Scientist: The target is the transcriptional regulator WhiB from Propionibacteriales.

Target sequence: MSNLPCRDEPDLFFAESPRLLEQAQGLCAACPVRDLCLAGALERREPHGVWGGKILVGGQVVEHKRGRGRPRKTDVA

Starting binder sequence: NNLNYLYRRYRKMFFYNMGAMAAYYAQGGSAEAIKAMLREDAKEYSREDLKEMKEVIEERLKEAKSEADKEVYRIMIEVLEERLNQ

Modelled complex:
């Protein structure tokens, strides 16, 4: 529990930059609850951030973040 | 848009730890350990921010489907109420 990279480096996990989000994805690789974290995030439709090693936008996994991290209108809950 | 705004303001406390905390709890993890971590993270926020976070979390609790998510949200609310009573 105490070794959560998302707690230690929170600015990476919700960054706008694709480079920073890729760093956050790498940190999730060793997380022992990675797969459950992702499953929960999808069920909750998390609108933003890195969860379980995946970037979510509007509740969906995105393989590549667009440049500049442009906000989307569908990010309203 | 309000949820994204809240993530940017509260990214250290509740929303980006939610997935890991719920998974930890679902595997038999300690609610006390989760609460201790959230108490530390809550120190960075103003009282007005804590009030806004509590309102959002209360709405997410109403919509939560898993017992692990519900319990983590309840713990979050408890921590926020503790801070707001200080």
């Amino acid at each position: 529990m105490s070794n959560l990279p998302c707690r230690d480096e929170p600015d990476l996990f919700f960054a706008e930059s694709p480079r920073l989000l890729e760093q956050a994805q790498g940190l999730c690789a060793a997380c022992p609850v990675r797969d459950l974290c992702l499953a929960g995030a999808l069920e909750r439709r998390e609108p933003h951030g890195v969860w379980g090693g995946k970037i979510l936008v509007g509740g969906q996994v995105v393989e590549h973040k667009r440049g500049r991290g442009r906000p989307r209108k569908t990010d309203v809950a | 848009n309000n949820l994204n705004y809240l993530y940017r303001r509260y990214r250290k406390m509740f929303f980006y730890n939610m997935g890991a905390m719920a998974a930890y709890y679902a595997q038999g993890g300690s609610a006390e350990a989760i609460k201790a971590m959230l108490r530390e993270d809550a120190k960075e926020y103003s009282r007005e921010d804590l009030k806004e976070m509590k309102e959002v979390i209360e709405e997410r609790l109403k919509e939560a489907k898993s017992e692990a998510d519900k319990e983590v949200y309840r713990i979050m609310i408890e921590v926020l109420e503790e801070r707001l009573n200080q």

Colleague: All structures and outcomes here are computed, not measured, so real binding may differ.

Scientist: Binder R11, in a loop, forms a salt bridge with target D11. R11→L: keep or toss, binding-wise?

Colleague: Keep; predicted binding improves greatly, making this the current lead. Leucine packs against target F14 and W51, while binder K12 takes over the bridge to D11. That aromatic patch probably suits a hydrophobic side chain better than a charged one.

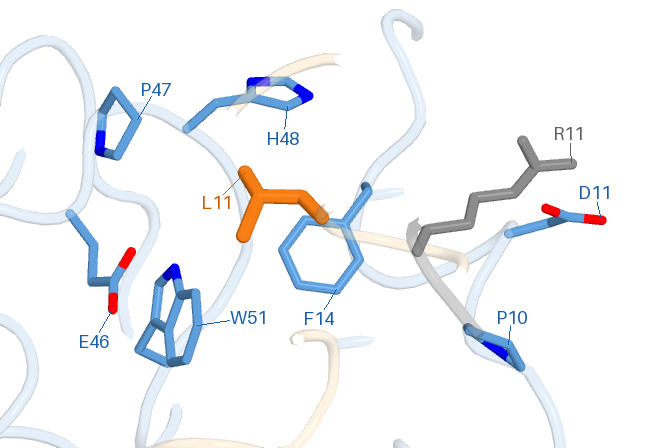
R11→L near target D11, F14 and W51, with the old side chain gray, the new one orange and target residues blue. The close-ups each come from a single predicted structure, whose polar contacts are dashed; the text follows the consensus of the predictions, so the two can differ.

Scientist: Binder F15 grazes target W51, A23 rests on target V33 and L36, and D69 pairs with target R44. If I introduce L11→Y + F15→L + A23→Q + D69→N, does binding go down?

Colleague: Yes, it is predicted to drop sharply. No reliable binding arrangement emerges, so I can't single out a mutation.

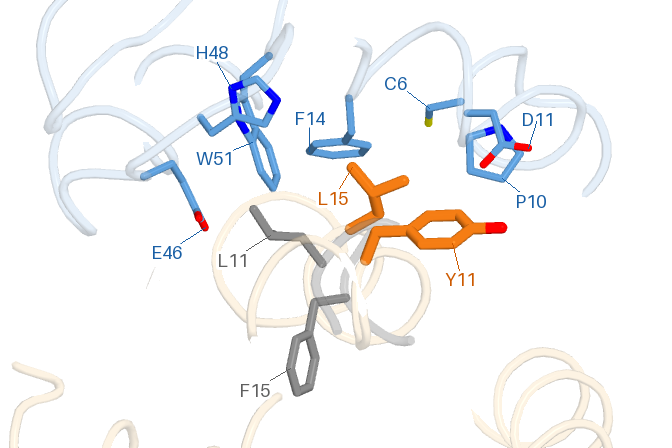
L11→Y and F15→L, overlaid on the earlier pose near target F14 and W51.

Scientist: I only have budget for improvements. In the binder's second helix, Y16 touches target C6, R7, P10 and F14; in its third, E40 brushes target R7. Does Y16→H + E40→D qualify?

Colleague: It qualifies; predicted binding goes up, and both enter the lead. H16 nestles against target C6, F13, F14 and W51 and hydrogen-bonds to the V50 backbone, while D40 still only skims R7. The smaller, polar ring plausibly explains the gain, though it isn't tested alone.

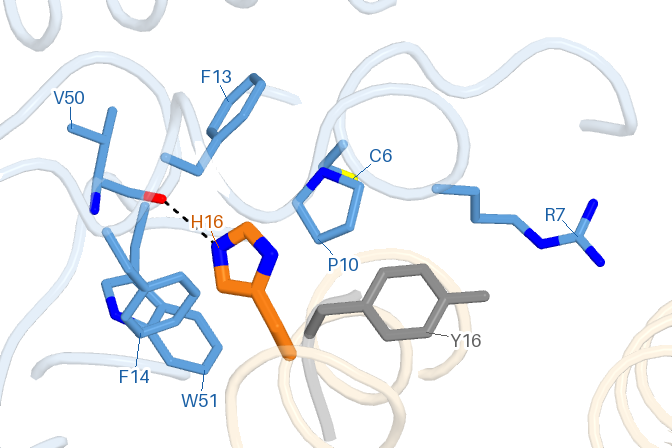
Y16→H among target C6, F13, F14, V50 and W51.

Scientist: Binder Y7 hydrogen-bonds to target E46, and Y73 lightly touches target R44. Would swapping the current lead for Y7→H + Y73→K improve our hit?

Colleague: No, a large predicted setback. Neither replacement holds a contact, and binder L11 loses target F14 and P47. Histidine may be too short to reach E46, or lysine may repel R44.

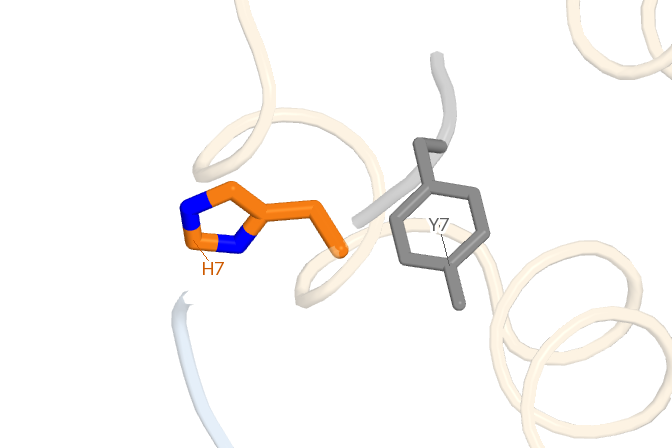
Y7→H, with the old binder overlaid on the new pose and no target residue close enough to draw.

Scientist: Binder L11 lies against target F14, P47 and W51. Rate L11→F as positive, negative or null for affinity.

Colleague: Strongly negative, the prediction says. Phenylalanine retains only F14, and binder K12 leaves target P10 and D11. Being hydrophobic is apparently not enough: a rigid ring may fit poorly where branched leucine settles in.

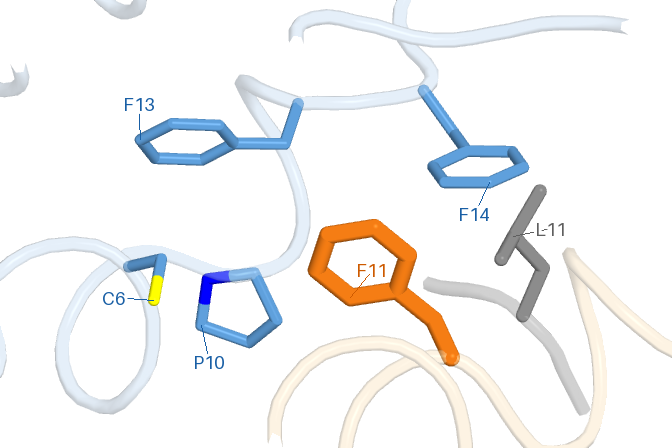
L11→F near target P10, F13 and F14, with the old binder overlaid on the new pose.

Scientist: Is it true, as a labmate thinks, that L11→R, restoring arginine beside that same patch, binds more poorly than the current lead?

Colleague: Yes, the prediction sides with your labmate. Arginine finds no lasting partner, not even its original one, target D11, and binder Y7 loses target E46. Leucine's packing seems to steady its neighbours too.

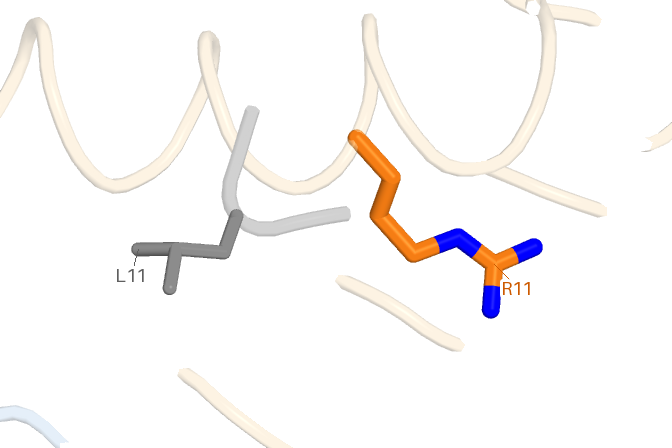
L11→R, with the old binder overlaid on the new pose and no target residue within drawing range.

Scientist: In the binder's fifth helix, D69 bridges to target R44 but sits near the like-charged target E43. D69→F: keep or toss?

Colleague: Toss; modelled binding worsens greatly. Phenylalanine touches only target G40, and binder L11 loses F14 and P47 on the target. The salt bridge is probably worth more than relief from E43's repulsion, though the added bulk could also hurt.

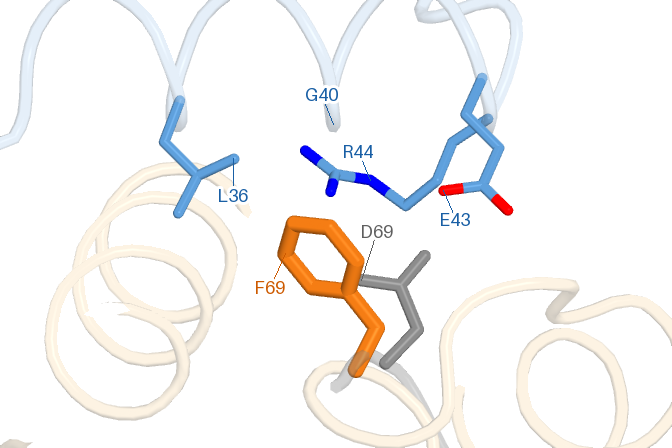
D69→F beside target G40, E43 and R44.

Scientist: Binder R9, in the first helix, has no stable contact with the target. If I introduce R9→K, does binding go down?

Colleague: No, predicted binding goes up, and K9 joins the lead. Lysine keeps the charge and makes no stable contact either, so the contacts don't explain the gain.

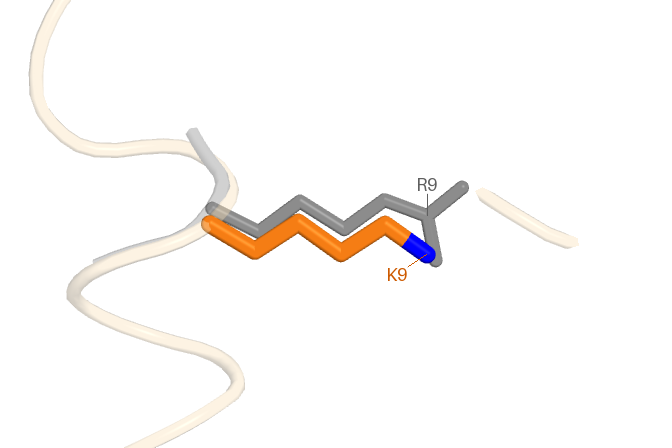
R9→K, with no target residue near enough to draw.

Scientist: Back to binder L11, on target F14, P47 and W51. Does L11→N earn a place in my budget?

Colleague: It doesn't; predicted binding falls steeply. Asparagine holds none of those contacts, and binder R8 slips off target P47. It is close to leucine in size, which suggests that the patch needs a nonpolar surface as well as the right bulk.

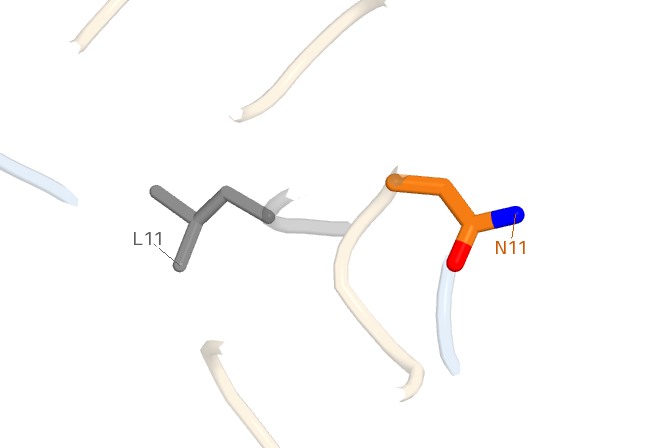
L11→N, with the old binder overlaid on the new pose and no target residue close enough to show.

Scientist: Binder R8 touches target P47 and M18 touches target R44, while L11 and H16 share the target's aromatic patch. Would R8→F + L11→S + H16→N + M18→Y improve on the current lead?

Colleague: No, a predicted setback. F8 meets target H48, Y18 stays on R44, and S11 keeps only F14. N16 shifts to target P10 and the backbone of C6 and R7. Thinner coverage of the aromatic patch is a likely cause, but the four mutations can't be separated.

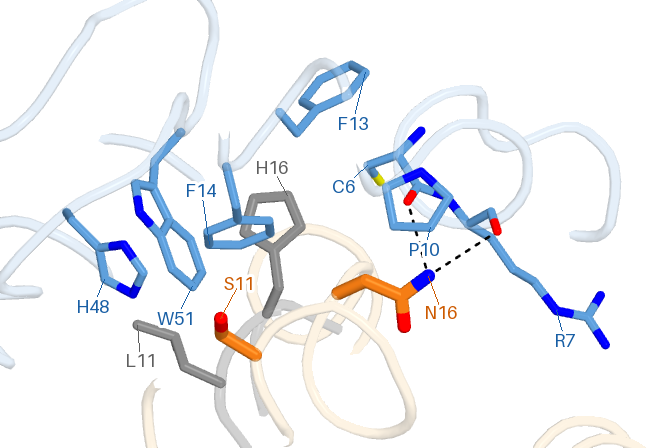
H16→N and L11→S near target C6, R7, P10, F14 and W51.

Scientist: Binder A23 packs against target V33, L36 and C37, while binder D40, I75 and E81 make no steady contact. How do you rate A23→G + D40→E + I75→L + E81→N?

Colleague: Positive, by the prediction, so all four carry forward, returning position 40 to glutamate. G23 only brushes V33 and L36, the other three remain uninvolved, and binder Q27 gains a hydrogen bond to the backbone of target P32. Removing a methyl may let the helix settle closer, but no variant isolates that.

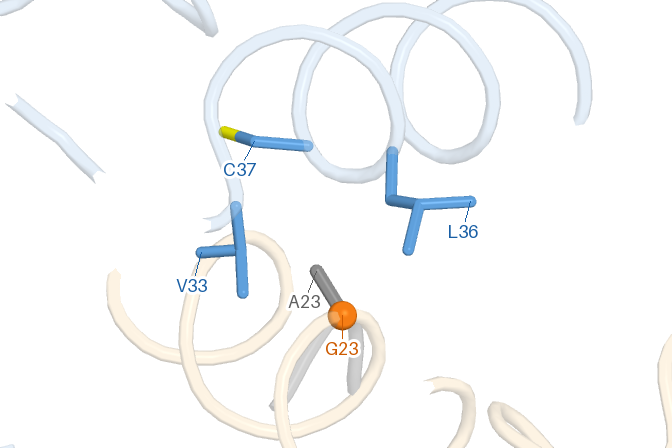
A23→G facing target V33, L36 and C37.

Scientist: Binder A26, in the second helix, just grazes target L36. My labmate expects A26→P to bind more poorly than the current lead. Is that so?

Colleague: Yes, far more poorly in the prediction. Proline makes no steady contact, and binder H16 loses target W51 and its bond to V50. Proline lacks the backbone hydrogen a helix relies on, so it probably distorts this contact-rich stretch.

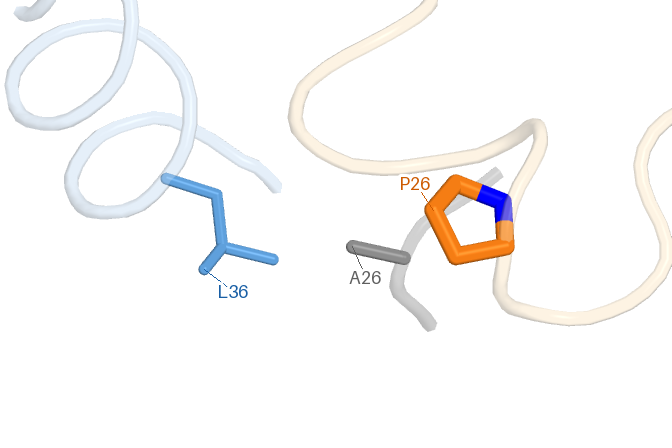
A26→P beside target L36.

Scientist: On the same helix, binder N17 lies against target R7. N17→W: keep or toss?

Colleague: Toss; predicted binding is much worse, and the complex has no trustworthy pose. Tryptophan may simply be too large for this spot.

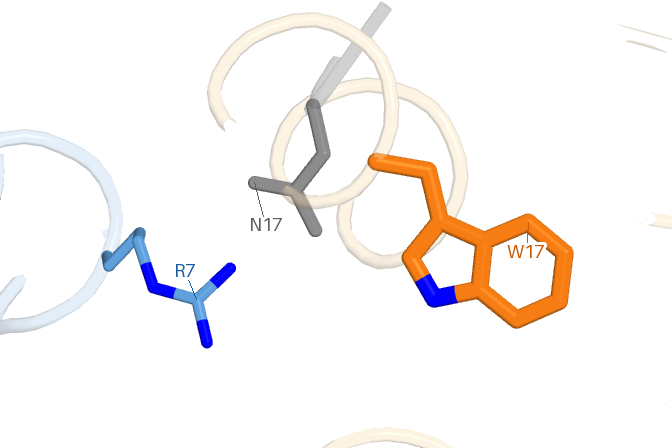
N17→W beside target R7.

Scientist: Binder L11 and H16 cover target F14 and W51, G19 skims target C37, R44 and W51, and M37 touches target M1 and R7. With L11→K + H16→F + G19→I + M37→H, does binding go down?

Colleague: Yes, a steep predicted drop, with no convincing pose. A charge at 11, a lost hydrogen bond at 16 or crowding at 19 could each contribute.

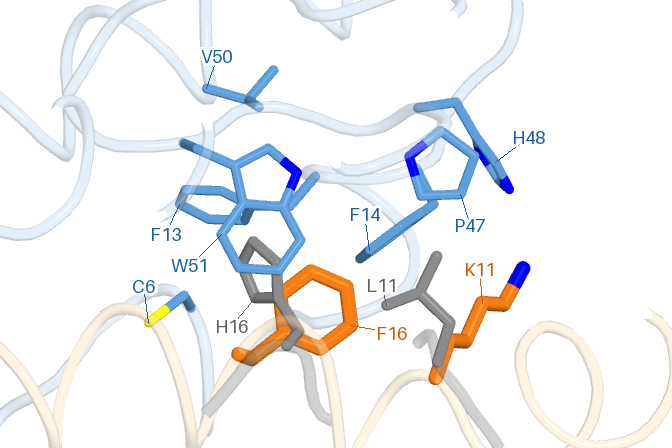
H16→F and L11→K, overlaid on the earlier pose near target F14, V50 and W51.

Scientist: Binder Y24 rests on target M1. Does Y24→E qualify for my budget?

Colleague: It doesn't; computed binding goes down. Glutamate touches target V33 instead, and binder H16 loses target C6 and F13. A charged group is probably a poor substitute for a ring against methionine.

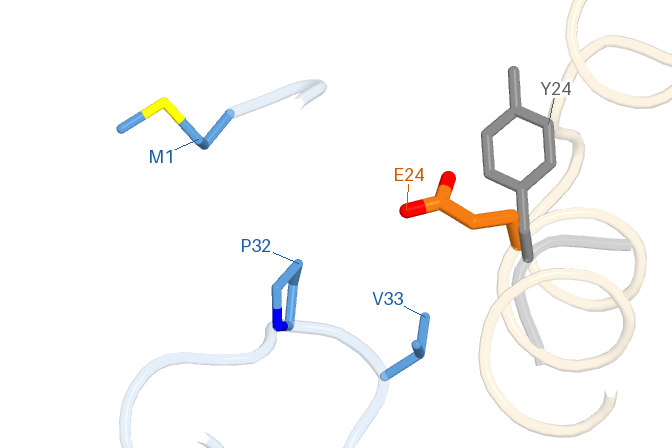
Y24→E near target M1, P32 and V33.

Scientist: Binder R8 touches target P47, F15 brushes target W51, Y24 covers target M1, and D69 bridges to target R44. Would switching to R8→E + F15→Q + Y24→F + D69→N improve our hit?

Colleague: No, a large predicted setback. Yet E8 and F24 keep their partners, Q15 gains target F14 and a bond to the V50 backbone, and N69 hydrogen-bonds to target E43 and R44. The lost salt bridge may matter, but the contacts don't settle it.

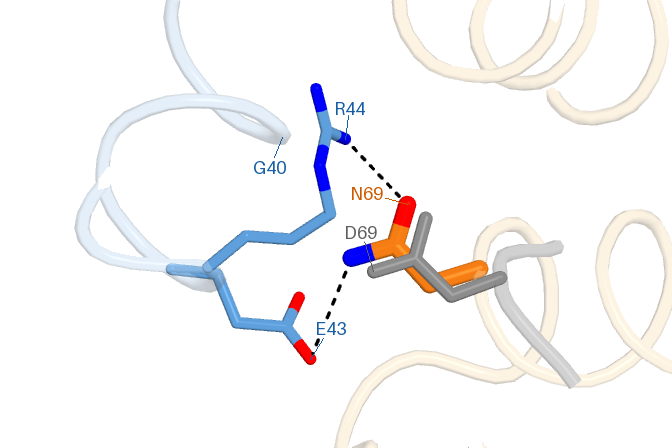
D69→N beside target G40, E43 and R44.

Scientist: Binder A20 touches target L4, Y24 and M37 touch target M1, and R60 is marginally in contact with target R44 and E46. Rate A20→W + Y24→W + M37→F + R60→S.

Colleague: Null, most likely; predicted affinity is about the same, so the lead stays. The new rings collectively cover target M1, L4 and R7, while S60 makes no steady contact and binder Q27 loses its bond to target P32. This edge seems to tolerate bulk, though gains and losses may cancel.

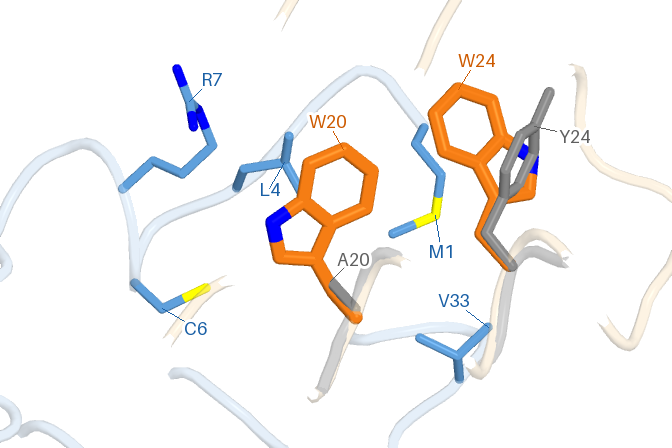
A20→W and Y24→W near target M1, L4 and R7.

Scientist: Which design comes out best?

Colleague: The current lead, with R9→K + R11→L + Y16→H + A23→G + I75→L + E81→N relative to the start. It is predicted to bind far better, with a confidently modelled interface.

Final sequence: NNLNYLYRKYLKMFFHNMGAMAGYYAQGGSAEAIKAMLREDAKEYSREDLKEMKEVIEERLKEAKSEADKEVYRLMIEVLNERLNQ

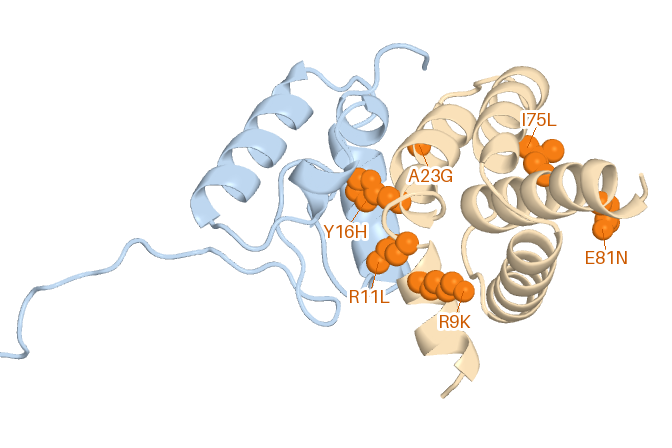
The final complex, with the target pale blue, the binder pale orange and side chains that differ from the start as orange spheres.

Scientist: What does this target want from a binder?

Colleague: Above all, the predictions favor leucine at binder position 11, against target F14, P47, H48 and W51; phenylalanine, arginine and asparagine each do worse. Histidine at 16 appears to complement it, packing into the same aromatic patch while bonding to the target's V50 backbone.

Around that core, the favored design uses polar partners: binder Y7 with target E46, K12 with target D11, D41 with target R7, D69 with target R44, and Q27 with the target's P32 backbone. Of these, only position 69 is changed alone, and aspartate clearly beats phenylalanine.

Along the binder's second helix, the predictions favor a ring at 24 over target M1 and allow glycine at 23. They argue against tryptophan at 17, glutamate at 24 and proline at 26.